# Designing a minibinder against a tail-specific protease domain

The target is a tail-specific protease domain-containing protein from Actinomycetes, possibly just one domain of it. Its site consists mainly of strands and neighbouring loops. The binder has 77 residues and meets the site with its own strands, loops and a helix.

Target sequence: MELLGGGVAVVELAPMLFPLEWAAEPLSAALTLASRAQALIVDLRANRGGDPDTVAFICSYLLDERTHLNTMYWRDGERSEQSWSLPHVPGARFGGSKPLYVLSSDNTFSAAEELAYDLQQLGRAVVVGERTRGGAHPCKGWTVHPHLETTVPTGRAINPVSGANWEGTGVQPDVPCTAAESLDQAHALALGRLAG

Starting binder: MDLSLFELDLFYLPRDSSLYVTVFDKKGVLTKYNEYITYVHLRIKDVDIKDVENGNYDFLPFYIKIIVDFIKDNFSQ

Predicted complex (target, then binder):
Amino acid sequence: MELLGGGVAVVELAPMLFPLEWAAEPLSAALTLASRAQALIVDLRANRGGDPDTVAFICSYLLDERTHLNTMYWRDGERSEQSWSLPHVPGARFGGSKPLYVLSSDNTFSAAEELAYDLQQLGRAVVVGERTRGGAHPCKGWTVHPHLETTVPTGRAINPVSGANWEGTGVQPDVPCTAAESLDQAHALALGRLAG
Amino acid sequence: MDLSLFELDLFYLPRDSSLYVTVFDKKGVLTKYNEYITYVHLRIKDVDIKDVENGNYDFLPFYIKIIVDFIKDNFSQ
Repeated sequence: MELLGGGVAVVELAPMLFPLEWAAEPLSAALTLASRAQALIVDLRANRGGDPDTVAFICSYLLDERTHLNTMYWRDGERSEQSWSLPHVPGARFGGSKPLYVLSSDNTFSAAEELAYDLQQLGRAVVVGERTRGGAHPCKGWTVHPHLETTVPTGRAINPVSGANWEGTGVQPDVPCTAAESLDQAHALALGRLAG
Repeated sequence: MDLSLFELDLFYLPRDSSLYVTVFDKKGVLTKYNEYITYVHLRIKDVDIKDVENGNYDFLPFYIKIIVDFIKDNFSQ
């Protein structure tokens, strides 16, 4: 977590959204500290995705109410699983009203795309940067050799706000720019928002 | 297996000595069996960090062949 000028915090999430068992404590610490800022930038430019439960956990710091984030459908819709923000989290929440920006790149993938897309479609965050890679199919895993595990897309995500997802198309930034420019662009947007 | 048929994204995690590979299909090698399988993720265990540091990925064609055969055998439409 880093503080920029003007009361703006930056939380970089890289290289993955690790399993919640590993990630919960450091994420809670970072997001609780960020809750004291007037605006927040979540940097996903180098994030390849990971655990959807970690997406829900992060979103729970950024929303005020229990919120439906995503639905995953398996076997042609025979089964479904809903993802919701949590009613309670450890530490303090940044909350649902202060300005929030998400930095994206053409390397931002999978669960990192879900994090950006969920917040964007809820109208919670402004996505700044590049169109992301476009991997929206949830996967299941197999061990296929003593040294090799694989995960294979077997389902699809459907966002409850858009009725769609980001497969193949990626998350479209609200403010398009290069990944290299995106931090400075988001900082300027945050300062402008806070001034007016 | 000819790696030029794919786009590969590689990430090595020292904590578990694994190379994580996302294999994006660019030439219909996976999608010819199942149109929804446009990529797969691999975790290759027990990879020596020195091979990664030296850019030695001679083992990749072997593992990618296993995955292609696995998709063909288990996910064909």

All structures and binding outcomes here come from computation, not from measurement. Each round makes substitutions in the working design, the best binder so far, and is judged against it.

## The binder's helix and the flank of its sheet

Round 1. What happens when binder Glu35 goes to Pro and Ile67 to Ala?

Prediction: The pair is predicted to be beneficial and enters the working design. Loop position 35 has no steady target contact in either form. In the helix, Ile67 packs against target Leu148 and Thr150, which alanine only grazes. Binder Leu42 gains Thr150 and Ile37 gains target Pro153, while Val40 and Lys45 lose some contact. A smaller side chain may let the interface settle differently, but neither substitution can be credited alone.

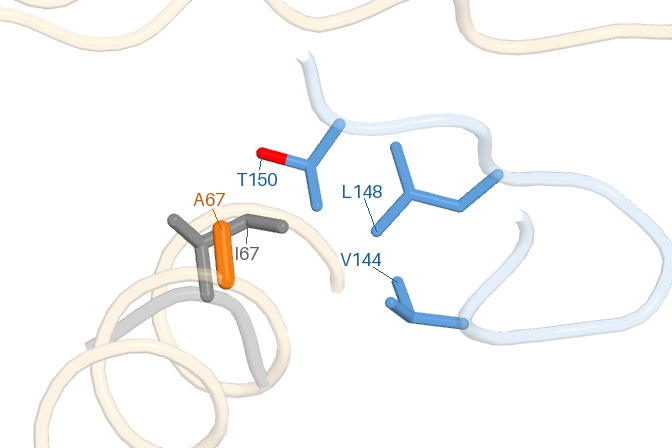
Ile67 to Ala near target Val144, Leu148 and Thr150, with the old side chain gray, the new one orange and target residues blue. Here and below, any dashes link polar atoms that lie close in one sampled model; a bond that most other predictions lack is treated as absent in the text.

Round 2. How does the binder fare with Leu13 to Asn and Thr31 to Ser?

Prediction: This is predicted to be deleterious and is dropped. Leu13, on the first strand, rests against target Phe18 and Trp22, and asparagine holds neither. Loop position 31 makes no lasting contact either way, so the likelier cause is losing a hydrophobic partner for those rings.

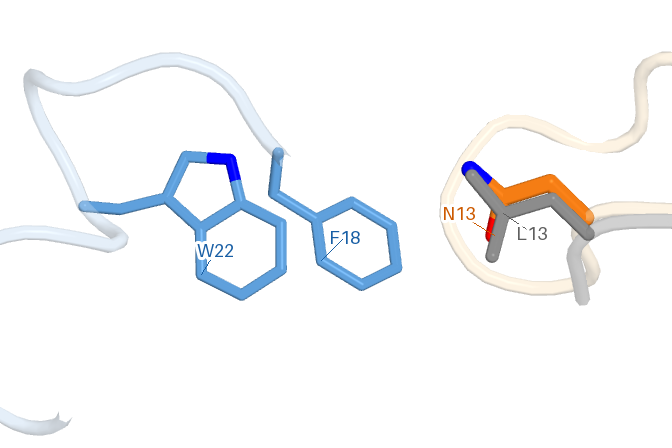
Leu13 to Asn beside target Phe18 and Trp22.

Round 3. What follows from binder Thr22 to Asn?

Prediction: Asn22 is predicted to be advantageous and is carried forward. On the second strand, threonine only brushes target Phe109, whereas asparagine packs against it. The flat amide reaches farther, which probably suits the ring.

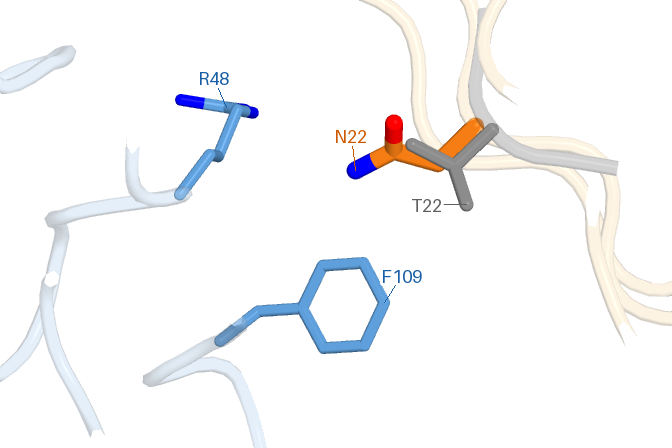
Thr22 to Asn near target Arg48 and Phe109.

Round 4. What is the effect of binder Ile66 to Lys?

Prediction: The effect is predicted to be neutral, and Ile66 stays. This helix residue lies against target Val144, His145 and Leu148; lysine only skims the last two. Binder Phe70 also loses target Thr150. Apparently the interface can spare some packing here.

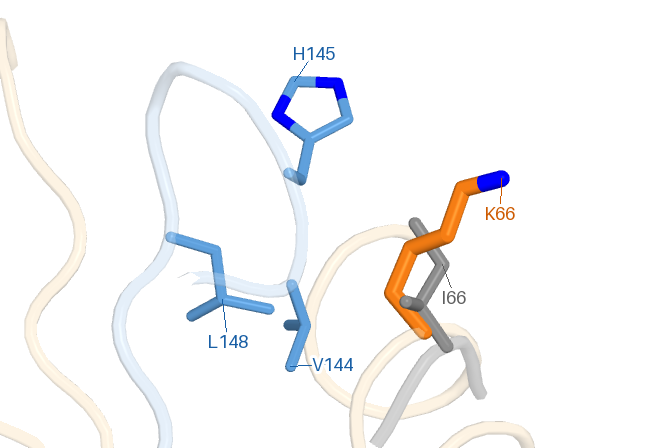
Ile66 to Lys with target Val144, His145 and Leu148.

Round 5. One helical turn along, what does binder Phe70 to Gln do?

Prediction: Glutamine is predicted to be tolerated, but without a gain it is not adopted. Phenylalanine covers target Trp142, Val144 and Thr150. Glutamine keeps Val144 and hydrogen bonds to Thr150, perhaps offsetting the lost aromatic contact. Binder Tyr39 also slips off target Gly135.

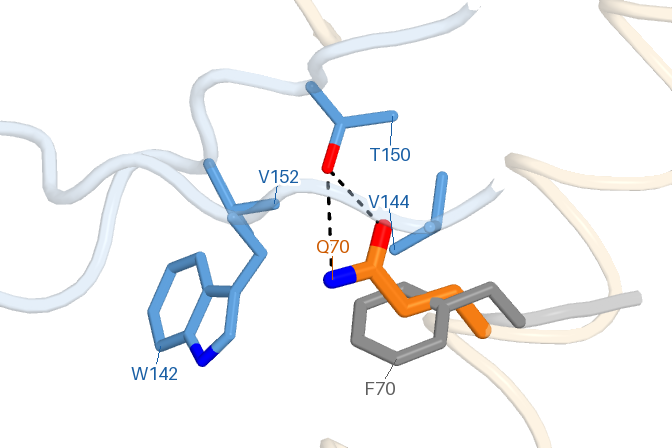
Phe70 to Gln among target Trp142, Val144, Thr150 and Val152.

## Charged contacts and flanking loops

Round 6. What comes of binder Glu7 to Ile together with Ile37 to Phe?

Prediction: The combination is predicted to be strongly damaging and is discarded. Glu7, on the first strand, forms a salt bridge with target Arg133 that isoleucine cannot make. Loop position 37 packs against target Val152 and Pro153 with either side chain, while binder Phe75 loses target Thr154. The broken bridge is the natural suspect, though the bulkier ring may contribute.

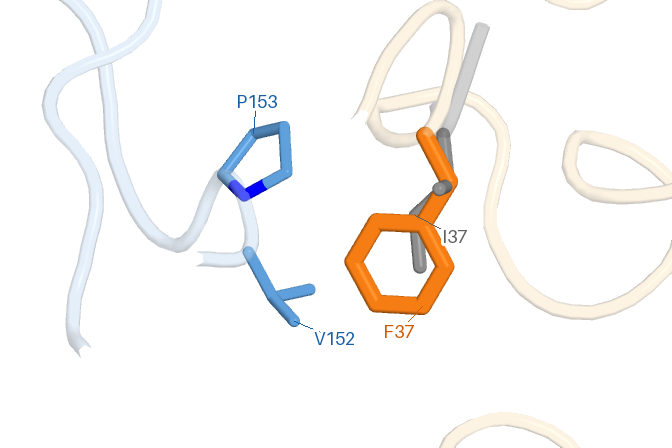
Ile37 to Phe against target Val152 and Pro153.

Round 7. How do binder Tyr36 to Val, Arg43 to Lys and Gln77 to Asp compare?

Prediction: Together they are predicted to be neutral, so the working design stands. Loop residue Tyr36 contacts target Arg75, His137, Thr154 and Gly155, hydrogen bonding to the last one's backbone; valine merely grazes His137 and Pro153. On the third strand, Lys43 preserves backbone pairing and packing with target Glu149 but not arginine's salt bridge. Position 77 loses a faint touch on target Arg75, and binder Tyr39 loses Gly135. The contacts do not explain why these losses cost so little.

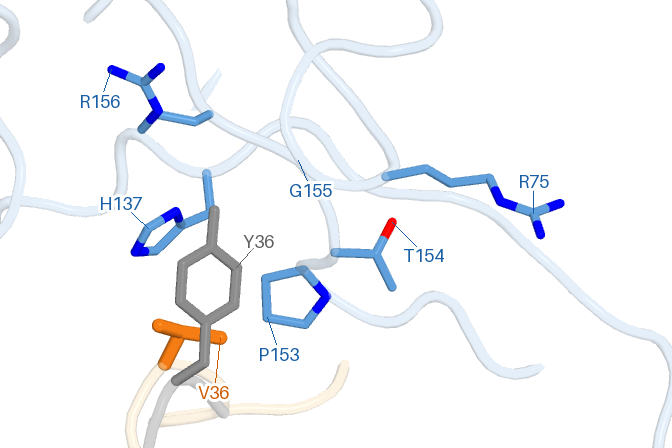
Tyr36 to Val near target Arg75, His137 and Pro153 through Arg156.

Round 8. What results from binder Phe11 to Ser, Leu42 to Trp and Lys45 to Phe?

Prediction: The set is predicted to be severely deleterious and is rejected. In the working design, Phe11 packs against target Pro15 and Arg48, and Leu42 against Leu148 and Thr150. Lys45 pairs its backbone with target His147 and forms a salt bridge to Glu149. The variant has no reliable modelled placement, so its contacts are unknown. Lost packing, crowding and lost charge are all possible causes.

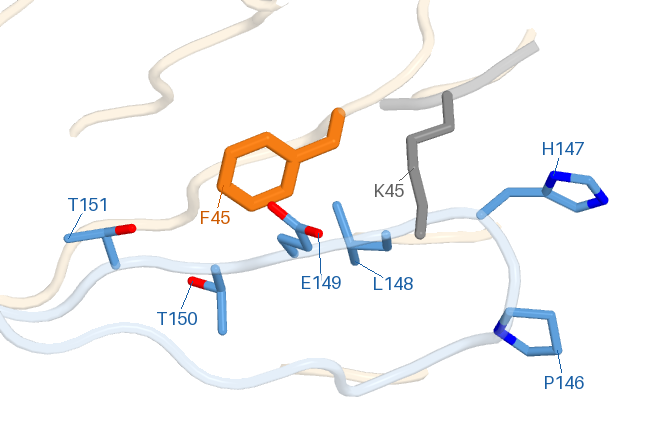
Lys45 to Phe, laid onto the earlier design's pose, beside target Pro146 through Thr151.

Round 9. What does binder Arg15 to Gln change?

Prediction: It is predicted to be neutral, and Arg15 remains. The loop arginine lies against target Trp22, a contact the shorter glutamine does not sustain. This contact seems dispensable, perhaps because binder Leu13 also covers that ring.

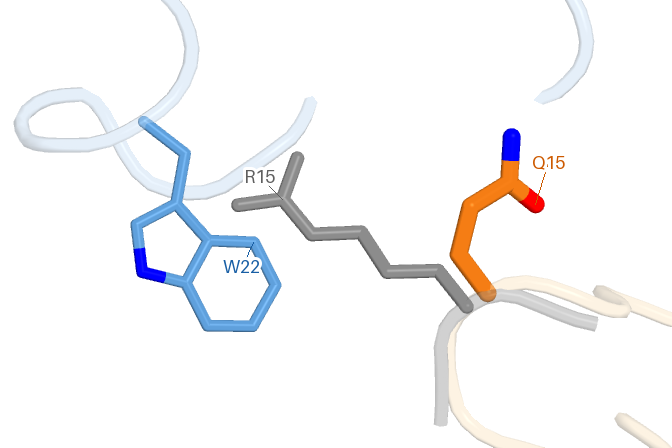
Arg15 to Gln next to target Trp22.

Round 10. How is binder Ile49 to Glu received?

Prediction: Glutamate is predicted to be tolerated, with no benefit, and is not kept. Neither side chain at this position in the first helix steadily touches the target, which probably explains the indifference.

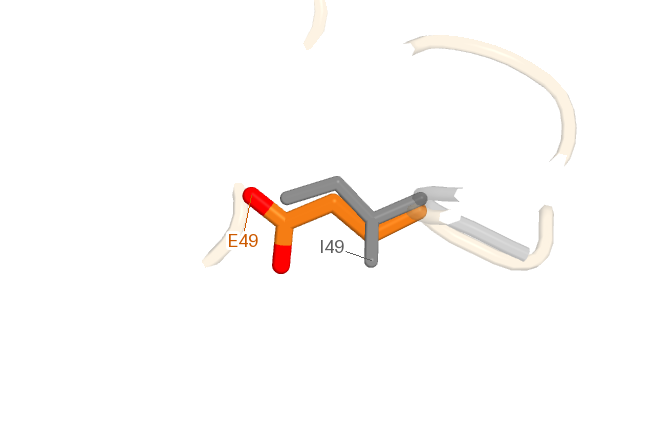
Ile49 to Glu, with no target residue close enough to draw.

## The paired strand and its surroundings

Round 11. What happens with binder Val40 to Ile, His41 to Phe and Ile44 to Val?

Prediction: These third-strand substitutions are predicted to be beneficial, and all join the working design. Like histidine, Phe41 packs against target Phe109, Cys139 and Thr151 and pairs with the Thr151 backbone, though a hydrogen bond to Thr150 disappears. Positions 40 and 44 touch the target only lightly, before and after. Binder Tyr39 gains packing and a hydrogen bond with target Glu167, while Phe70 loses Thr150. A less polar ring may suit this largely hydrophobic patch, but its share of the gain is not isolated.

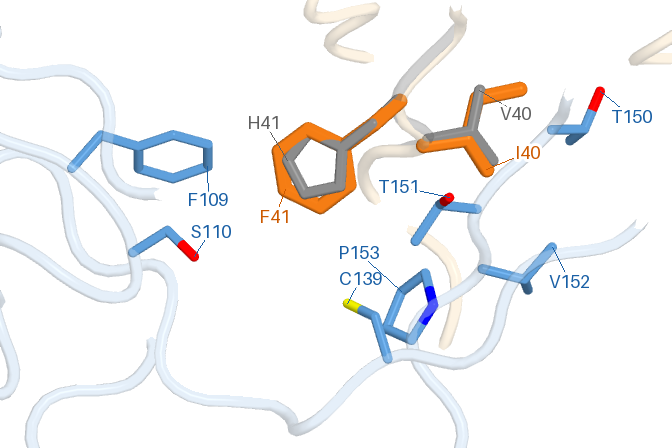
His41 to Phe and Val40 to Ile near target Phe109, Ser110, Cys139 and Thr150 through Pro153.

Round 12. What follows from binder Glu7 to Met, Val44 to Ala and Lys45 to Leu?

Prediction: They are predicted to be highly damaging and are set aside. No trustworthy complex emerges, so new contacts cannot be read. Val44 only grazes target His147 and Leu148, but Glu7 and Lys45 bridge to target Arg133 and Glu149. Removing both charges plausibly costs the binder its anchoring.

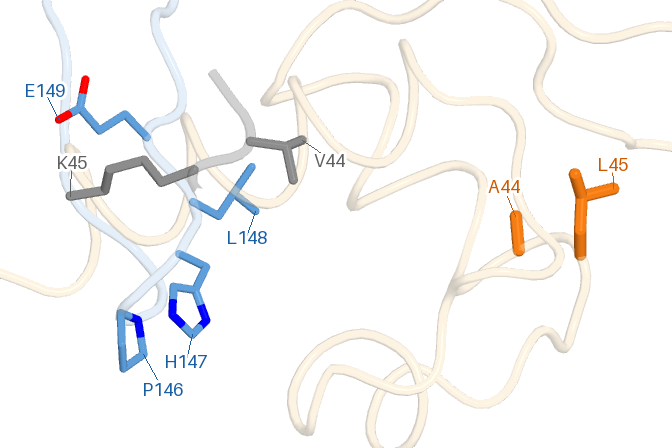
Lys45 to Leu and Val44 to Ala, laid onto the earlier design's pose, beside target Pro146 through Glu149.

Round 13. What is the outcome of binder Tyr39 to Glu, Phe70 to Leu and Phe75 to Leu?

Prediction: A strongly deleterious effect is predicted, and the working design is unchanged. Tyr39 packs against target Phe109, Gly135, Pro153 and Glu167, and hydrogen bonds to Glu167 and the Ala136 and His137 backbones. Glutamate reaches only Ala136 and may be repelled by Glu167. Leu70 keeps target Val144 but loses Trp142, and Leu75 abandons Trp142, Val152 and Thr154. Contacts shift elsewhere too, including a new bridge from binder Asp9 to target Arg133. Since round 5 tolerates losing the Phe70 ring, positions 39 and 75 are the likelier causes.

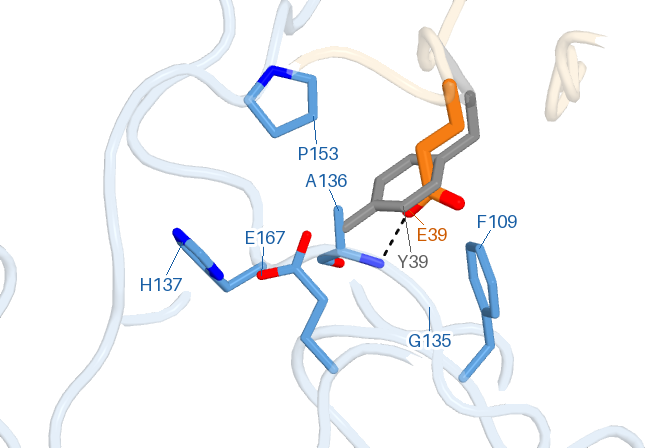
Tyr39 to Glu among target Phe109, Gly135, Ala136, His137, Pro153 and Glu167.

Round 14. How does the binder respond to Glu7 to Lys, Phe24 to Leu and Leu42 to Ala?

Prediction: The trio is predicted to be very damaging and is not retained. Lys7 loses the bridge to target Arg133 and carries a like charge. On the second strand, Leu24 gives up phenylalanine's packing on target Phe109 and Arg133. Ala42 only brushes target Leu148 and Glu149, where leucine packs against Leu148 and Thr150. Binder Leu13 and Phe75 also lose contacts, so the damage may well be shared.

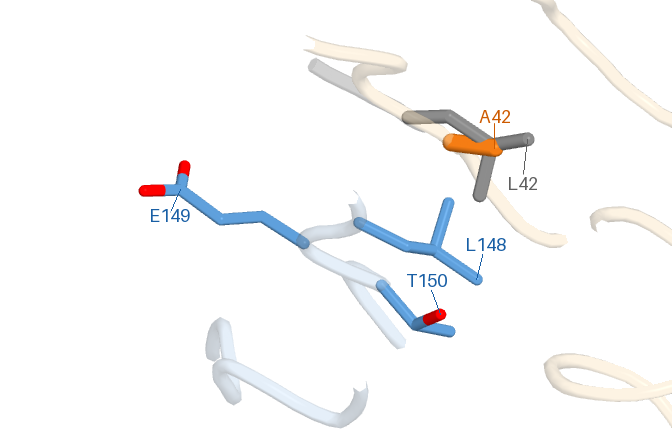
Leu42 to Ala facing target Leu148, Glu149 and Thr150.

Round 15. What does binder Phe41 to Tyr do?

Prediction: Tyrosine is predicted to be neutral, so Phe41 stays. It keeps the same packing and backbone pairing and adds a hydrogen bond to target Ser110. That bond may only repay the cost of taking the hydroxyl out of water.

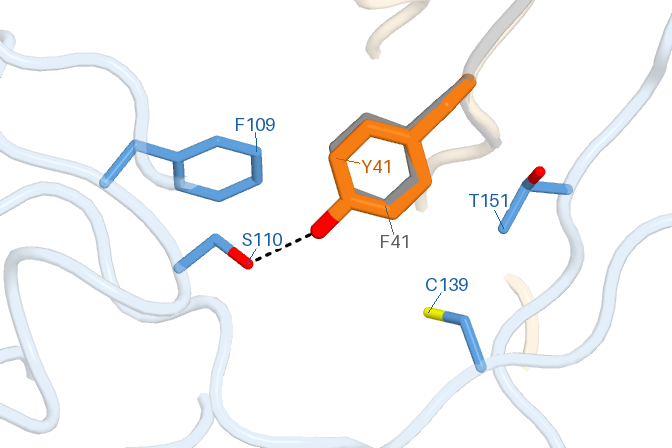
Phe41 to Tyr with target Phe109, Ser110, Cys139 and Thr151.

## The whole interface

The best design is the one from round 11, predicted to bind far better than the start, with a confidently modelled interface. It carries Thr22 to Asn, Glu35 to Pro, Val40 to Ile, His41 to Phe, Ile44 to Val and Ile67 to Ala.

Final binder: MDLSLFELDLFYLPRDSSLYVNVFDKKGVLTKYNPYITYIFLRVKDVDIKDVENGNYDFLPFYIKIAVDFIKDNFSQ

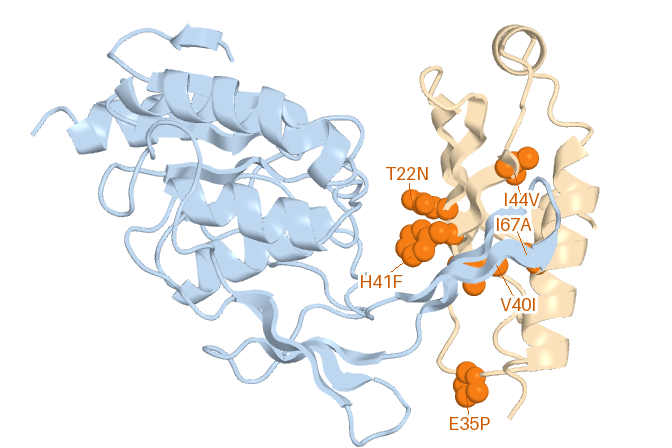
The final complex, with the target pale blue, the binder pale orange and side chains that differ from the start as orange spheres.

The predictions favor a binder strand whose positions 41, 43 and 45 pair with the backbones of target Thr151, Glu149 and His147. Around target Phe109, they favor Asn22, Phe24, Tyr39 and either Phe or Tyr at 41. Hydrophobic binder residues Leu13, Leu42 and Phe75 appear to suit target Phe18 and Trp22, Leu148 and Thr150, and Trp142 and Val152, respectively. Ala67 in the helix is favored in combination with Pro35.

The predictions also favor keeping binder Glu7 opposite target Arg133 and binder Lys45 opposite target Glu149. Every variant replacing either fares far worse, although neither is changed alone. Binder positions 15, 36, 43, 49, 66 and 70 accept the replacements tried. The changes to avoid are combinations that strip those two charges, remove the rings at 11, 24, 39 or 75, make position 13 polar, or sharply alter the size of Leu42.